Client: The target is a YfiR family protein from Nitrosomonas sp.: MQSLATRFSFITTQKHTTLKKGAQYLLAILMVVNLMLFSRPAHSSESVEYQVKAAFISNFIAFTAWPGDSNESIQLCLYGEDMFGTSLDQIAQKPNSKGKIKVRRTNDESTLTECQVVFIAKSNISNLSNILNTLQEKPILLLADSPNAASQGVNINMNVNSDGKVTFEINLATARLSKLDFSSKLLQLATHVYR

The starting minibinder is: MSEKERIIAYVYSILEYAIKLIKLANDGNDDDYDDYYDDDDDDDDDESVIFGIFEFKELLPEILNEHFSGEEAYEIFEEYLKQREQ

Co-folded model of the target and the binder:
């Protein structure tokens, strides 16, 4: 018989074992002081948002095929303001089926031709026309999280809808011009595919 | 929307996407007779789906443990399941 329900009940019951009253107040005071001394910035939905978006980027890379020989490494270039912080570096430390991910942060668009993946931050999305002209037909996966970026030519664009859910749209036409191929399963997960 | 409500929405987004990945993995197992002309990528697609499930499943406790008590996390999960039964 399943013991999962028993495990959950057991865990809940053990939470009621407590110390003496005086020790409880001391532990509470120490916990509050530790929070103040080691306080991190207030937990922000922006930080969680980019943790989730970093995981999506890793997943997009796994579903993408670049032309030619297999890549031994995937150079992921963050173009613009870094909203990801350590989340993107943490994704890069994990194995990925398409190769080792290396993160570069840059505002220099001339270096983007060296990348296998380029994320265009909101701070730099106004430069999209130039980026498309520079990277056009090169096998470079273009990502963004800006309104309408997929219809304007970015290969995959992430959105946060009114319910706070992360979704994405795919521009398959521009991806094909760059000789990129997406798993059909990734296409099924998109909310829209521009063909 | 409060900060906690926004974080709960991201938790739901992770759960919803992971469930979609699980469904894609199961659909590949159920439809054996209609696998015309998709021979090239079946194993890679399965690996990529499984990779995605694992990655998002790993992310979920990181967010929940950082932002919620164990009781709050349990309630968030239960509320999600109730909403899905719709």

Consultant: Every structure and effect here is computed rather than measured, resting on how a structure prediction model scores the interface.

Client: What happens with Ala9→Lys and Phe56→His in the binder? Ala9 rests against target Gly164, and the binder's Phe56 against target Ala55, Phe56 and Asn59.

Consultant: This candidate is far inferior by the score, so the start remains the incumbent. Lys9 meets target Asp163 and Gly164, while in a shifted pose His56 lies against target Ile91 and Lys94. A polar ring may suit the old, largely nonpolar patch poorly, though neither change is isolated.

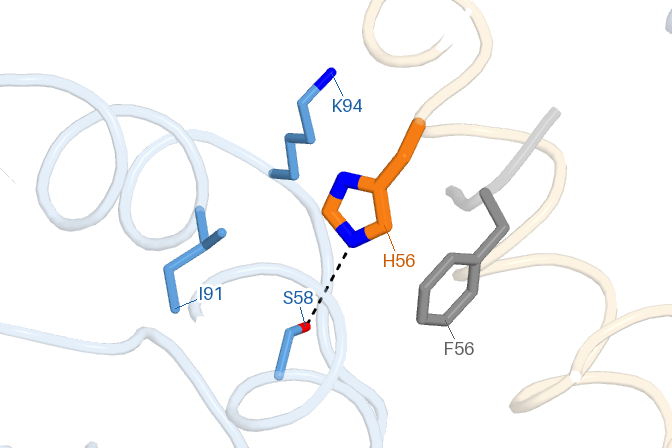
Binder Phe56→His, with the old side chain gray, the new one orange, and target Ser58, Ile91 and Lys94 blue. In every panel, a dashed line is a polar contact in that particular model; only those that persist from model to model count as bonds in the text.

Client: And binder Glu16→Lys, Gly52→Asp and Glu71→Gly? Glu16 grazes target Lys165, Gly52 grazes target Asn59, and Glu71 has no lasting contact.

Consultant: They are expected to reduce affinity greatly. Lys16 and Gly71 have no steady partner, and Asp52 only brushes target Asn59, Ala62 and Phe63. Possible costs include an unpaired charge at the interface, repulsion from target Lys165, and glycine loosening the binder's third helix.

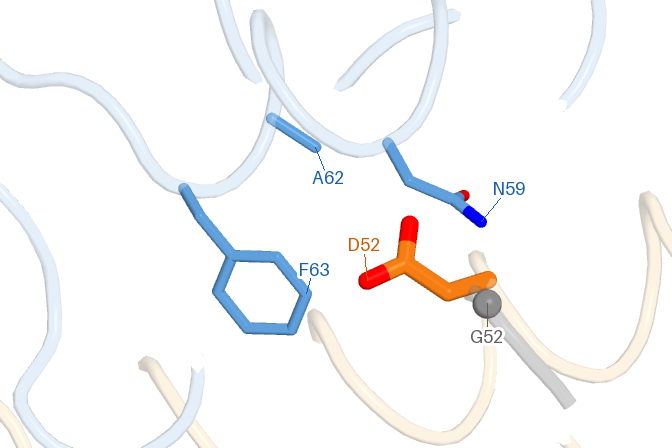
Binder Gly52→Asp with target Asn59, Ala62 and Phe63.

Client: What about Glu3→Leu, Tyr10→Ser and Leu21→Trp in the binder's first helix? Glu3 is unengaged, and Leu21 touches target Phe63. Tyr10 covers target Val48, Glu49, Gly164 and Val166, hydrogen bonding to that glutamate.

Consultant: The set is predicted to be harmful. Trp21 adds contact with target Asn59 and Leu189, but Ser10 scarcely reaches the target, and binder Tyr17 loses its hydrogen bond to target Asn59. Serine probably leaves a gap, and tryptophan may crowd its neighbours.

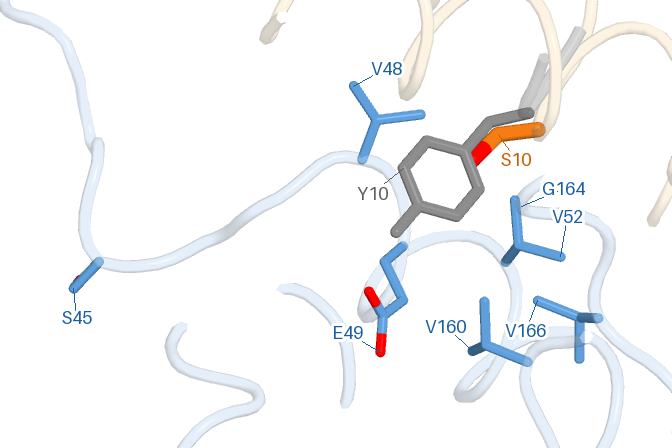
Binder Tyr10→Ser with target Val48, Glu49, Val52, Gly164 and Val166.

Client: Suppose the binder takes Tyr10→Leu and Gly52→Asn, replacing that same ring and the glycine beside target Asn59.

Consultant: That is superior by the score and becomes the incumbent. Leu10 stays against target Val48 and Glu49, while Asn52 hydrogen bonds to target Asn59 and touches Phe63. The pose shifts, and binder Glu3 bonds to target Ser45. Plausibly leucine preserves enough packing and a neutral amide pairs well with the target's amide, but the credit is shared.

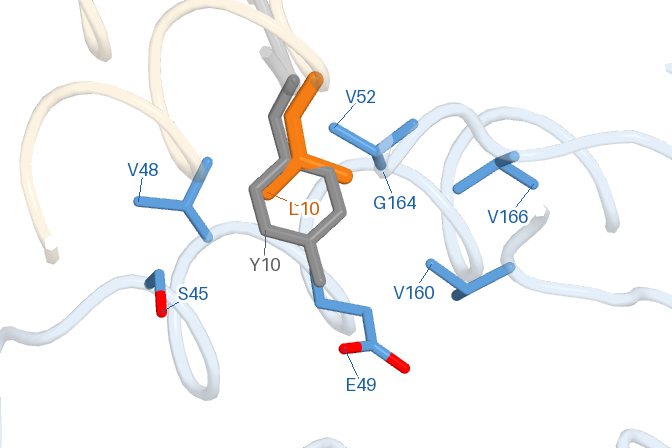
Binder Tyr10→Leu with target Ser45, Val48, Glu49 and Val52.

Client: From there, how do binder Ser13→Trp, Phe56→His and Glu58→Phe fare? Ser13 touches target Lys165, Phe56 still covers the patch around target Ala55, and Glu58 forms a salt bridge with target Lys94.

Consultant: They are expected to hurt badly. No reliable complex emerges, so contacts cannot explain it. Crowding at position 13, a more polar ring and the missing charge pair are all suspects.

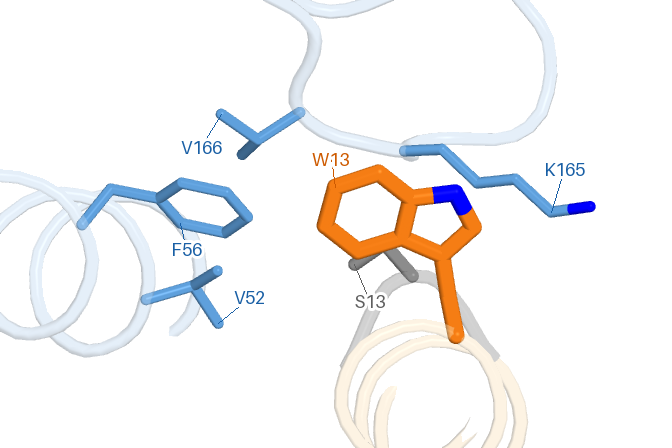
Binder Ser13→Trp with target Val52, Phe56, Lys165 and Val166.

Client: And binder Ser13→Leu, Asp42→Asn and Asn52→Arg? Ser13 meets target Lys165, Asp42 skims target Lys185, and Asn52 bonds to target Asn59.

Consultant: By the score, this candidate is far inferior. Its placement is too uncertain to read contacts from. Leucine and arginine may fit poorly where smaller polar residues sit.

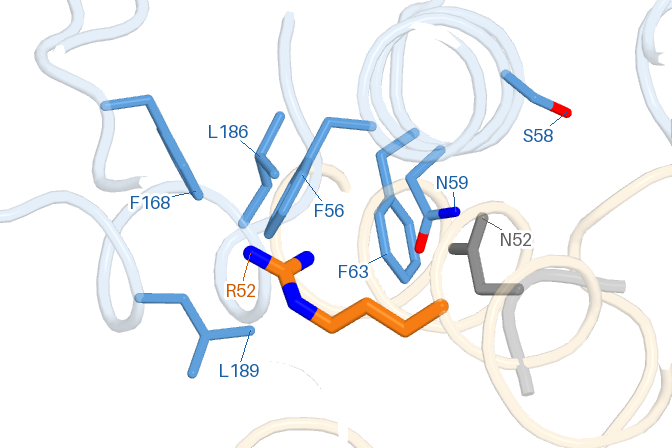
Binder Asn52→Arg, laid onto the incumbent's pose, with target Phe56, Asn59 and Phe63.

Client: What of binder Ser13→Thr, Leu24→Ile and Glu55→Leu? Ser13 lies against target Lys165, and Leu24 against target Lys185, Gln188 and Leu189. Glu55 touches target Ala55 and Ile91 and pairs with Lys94.

Consultant: These are expected to enhance affinity, and all three enter the incumbent. Thr13 nestles against target Phe56 and Val166 and hydrogen bonds to the valine's backbone. Ile24 keeps the same partners, and Leu55 has no steady one. As the pose moves, binder Glu47 bonds to target Ser97. Threonine's hydroxyl and methyl may supply bonding and packing together, though its contribution is not isolated.

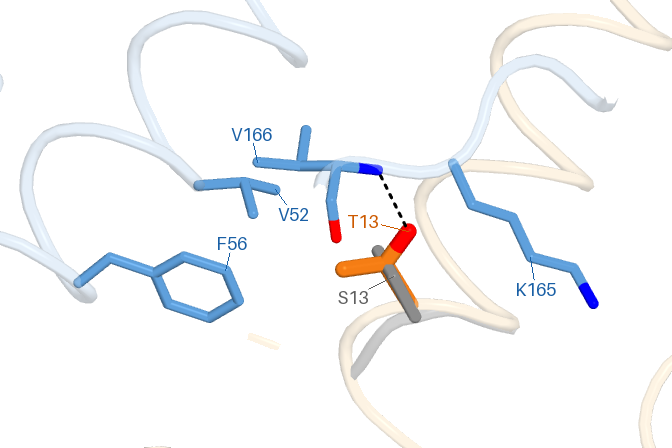
Binder Ser13→Thr with target Val52, Phe56, Lys165 and Val166.

Client: How about binder Asp30→Asn, Phe51→Glu and His67→Tyr? Asp30 is an unengaged loop residue, Phe51 rests on target Ala55 and Asn59, and His67 on target His43 and Val48.

Consultant: Together they are expected to hurt. Asn30 stays free and Tyr67 keeps histidine's partners, but Glu51 moves to target Asn96 and Ser97, bonding to the serine's backbone. Losing the ring against the target helix seems the likeliest cost.

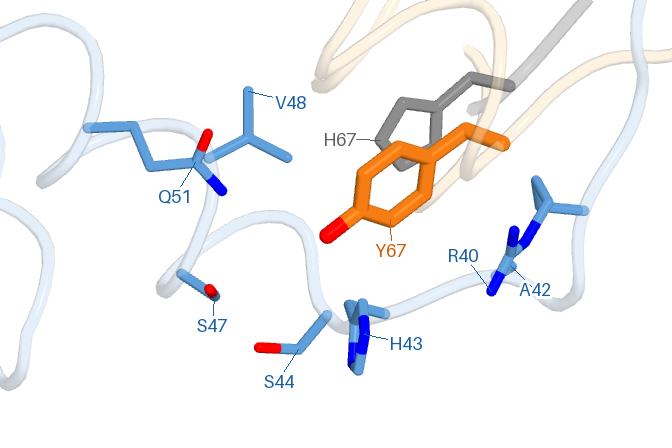
Binder His67→Tyr with target Arg40, His43, Val48 and Gln51.

Client: And just Asp30→Asn and His67→Tyr, at those same binder sites?

Consultant: The pair is predicted to be harmless, with no gain, so the incumbent stays. Tyr67 adds a hydrogen bond to the backbone of target His43. The comparison points to Phe51→Glu as the previous candidate's liability.

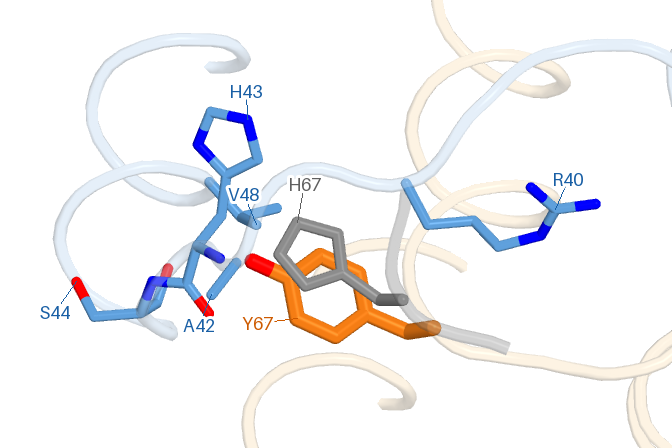
Binder His67→Tyr with target Ala42, His43, Ser44 and Val48.

Client: What about Asp30→Asn with Tyr37→Arg? Neither binder loop residue has a steady target contact.

Consultant: The candidate is about level with the incumbent and is not kept. The pose shifts, but both new residues remain unengaged, which probably explains the indifference.

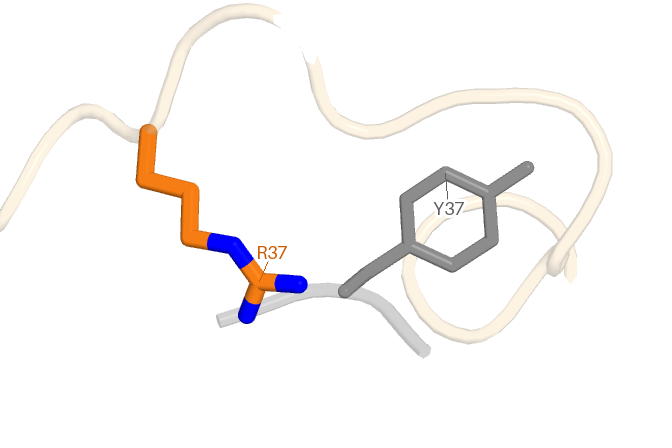
Binder Tyr37→Arg, with no target residue near enough to draw.

Client: And binder Ile14→Leu with Phe51→Glu? Ile14 touches target Val52, and Phe51 covers target Ala55 and Asn59.

Consultant: This is expected to reduce affinity. Leu14 still meets target Val52, while Glu51 again moves to target Asn96 and Ser97. Its backbone hydrogen bond there apparently cannot replace the aromatic packing.

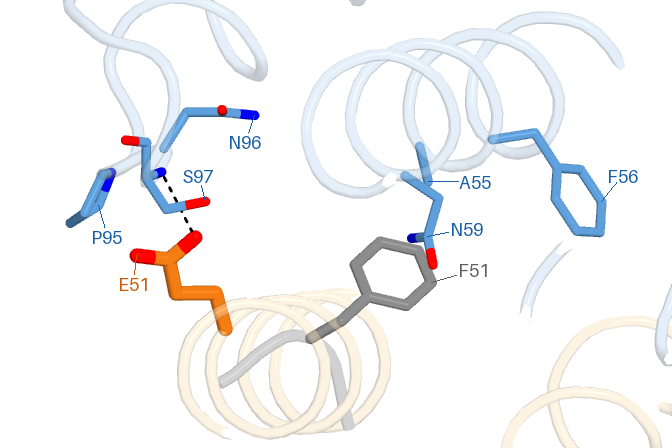
Binder Phe51→Glu with target Ala55, Asn59, Asn96 and Ser97.

Client: Consider binder Asp38→Glu, Glu47→Leu and His67→Val. Asp38 is free, Glu47 touches target Ala62 and Phe63 and bonds to Ser97, and His67 meets target His43 and Val48.

Consultant: They are predicted to be very harmful. Glu38 remains free, Leu47 keeps only target Ser97, without the hydrogen bond, and Val67 keeps only target His43. Thinner contact at two points along the binder's second helix may be responsible.

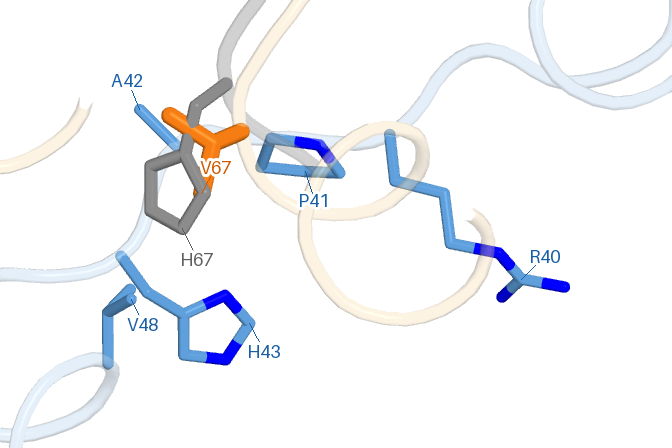
Binder His67→Val with target Arg40, His43 and Val48.

Client: What do binder Thr13→Asn and His67→Asn do? Thr13 engages target Phe56 and Val166, and His67 target His43 and Val48.

Consultant: Expected affinity is about unchanged, and the incumbent stands. Asn13 trades target Phe56 for Lys165 but preserves the bond to the Val166 backbone, while Asn67 only grazes histidine's partners. This suggests that position 13 accepts compact polar residues and that close packing at 67 is dispensable.

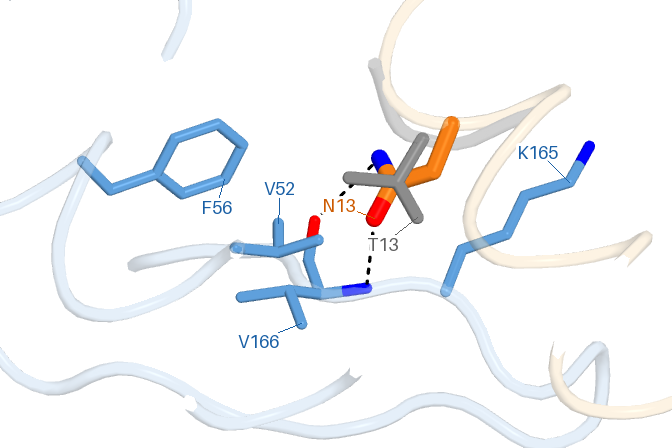
Binder Thr13→Asn with target Val52, Phe56, Lys165 and Val166.

Client: And Asp35→Leu in the binder's loop, with Ala73→Met in its third helix? Neither has a lasting target partner.

Consultant: They are predicted to be harmless but are not carried forward. The replacements also stay off the interface, presumably leaving it undisturbed.

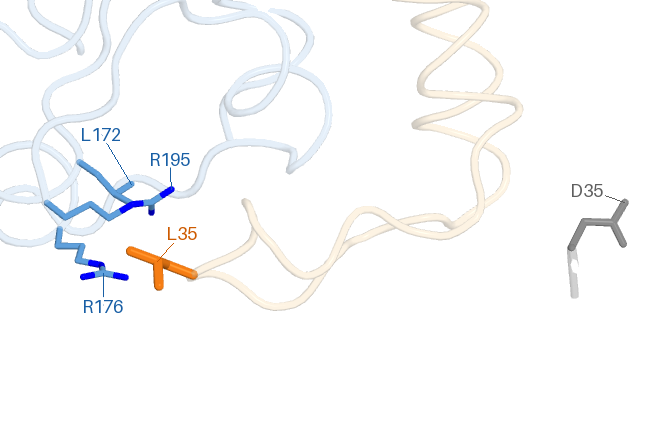
Binder Asp35→Leu with target Leu172, Arg176 and Arg195.

Client: How do binder Glu47→Leu, Glu58→Met and Leu60→Phe compare? Glu47 bonds to target Ser97, Glu58 pairs with target Lys94, and Leu60 is unengaged.

Consultant: They are far inferior by the score. Leu47 and Phe60 have no steady target contact, and Met58 merely brushes target Ile91. Losing two polar links probably unsettles the pose. Both candidates containing Leu47 fall sharply, though neither isolates it.

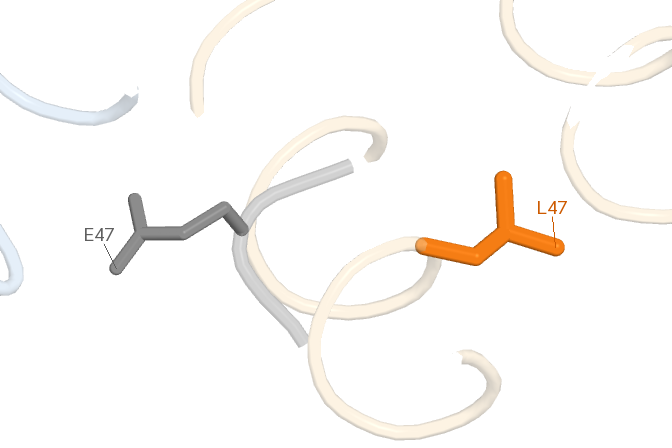
Binder Glu47→Leu, with no target residue close enough to show.

Client: What about binder Ile24→Thr, Asn26→Met and Phe51→Tyr? Ile24 touches target Lys185, Gln188 and Leu189, Asn26 is free, and Phe51 sits on target Ala55 and Asn59.

Consultant: The combination is expected to hurt. Thr24 retains only target Lys185, Met26 stays free, and Tyr51 moves to target Pro95, Asn96 and Ser97. Added polarity may disfavor the original packing at both contact sites.

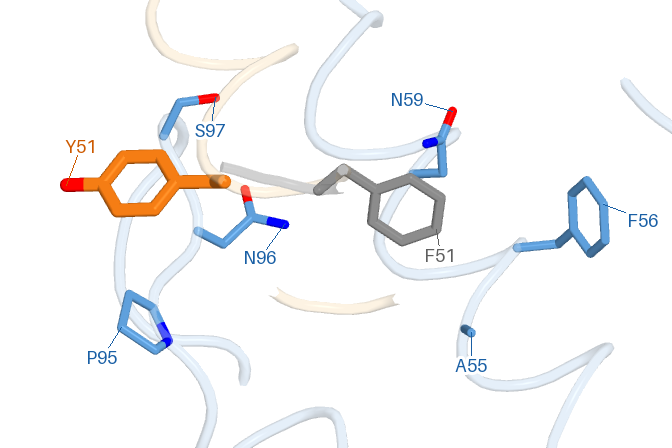
Binder Phe51→Tyr with target Ala55, Asn59, Pro95, Asn96 and Ser97.

Client: Which design comes out best overall?

Consultant: The incumbent carrying Tyr10→Leu, Ser13→Thr, Leu24→Ile, Gly52→Asn and Glu55→Leu is far superior to the start by the score, with a confidently predicted interface. Its sequence is: MSEKERIIALVYTILEYAIKLIKIANDGNDDDYDDYYDDDDDDDDDESVIFNIFLFKELLPEILNEHFSGEEAYEIFEEYLKQREQ

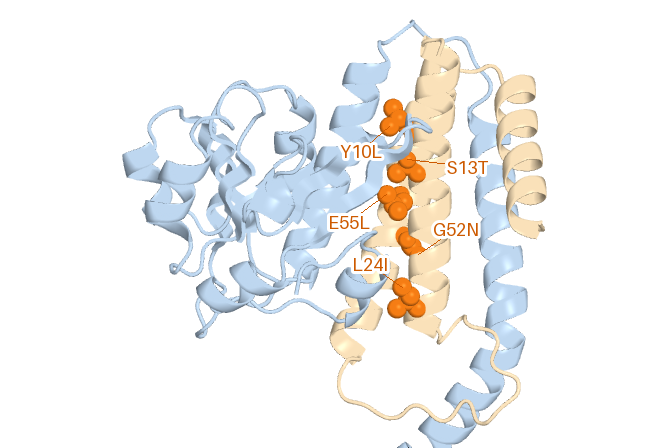
The final complex, with the target pale blue, the binder pale orange, and side chains that differ from the start as orange spheres.

Client: What does this target want from a binder?

Consultant: Along the binder's first helix, the predictions favor mostly nonpolar packing: Ile7, Leu10 and Ile14 over target Val48 and Val52, Tyr17 against target Phe56, Asn59 and Phe168, Leu21 on target Phe63, and Ile24 by target Leu189. Binder position 13 suits a compact polar side chain that bonds to the backbone of target Val166.

Along the second helix, they favor Phe51 against target Ala55 and Asn59, with acidic residues around it: Asp44 and Asp45 by target Lys185, Glu47 at target Ser97, and Glu58 at target Lys94. Binder Asn52 and Phe56 seem worth retaining, although neither is among the final design's steady contacts. Binder position 67 tolerates tyrosine or asparagine, and loop positions 30, 35 and 37 appear permissive.

The clearest thing to avoid in the binder is glutamate at 51. With less certainty, because the changes come in groups, the predictions also disfavor serine at 10, large nonpolar residues at 13, threonine at 24, tyrosine at 51, charge at 52, histidine at 56, and nonpolar replacements for Glu47 or Glu58.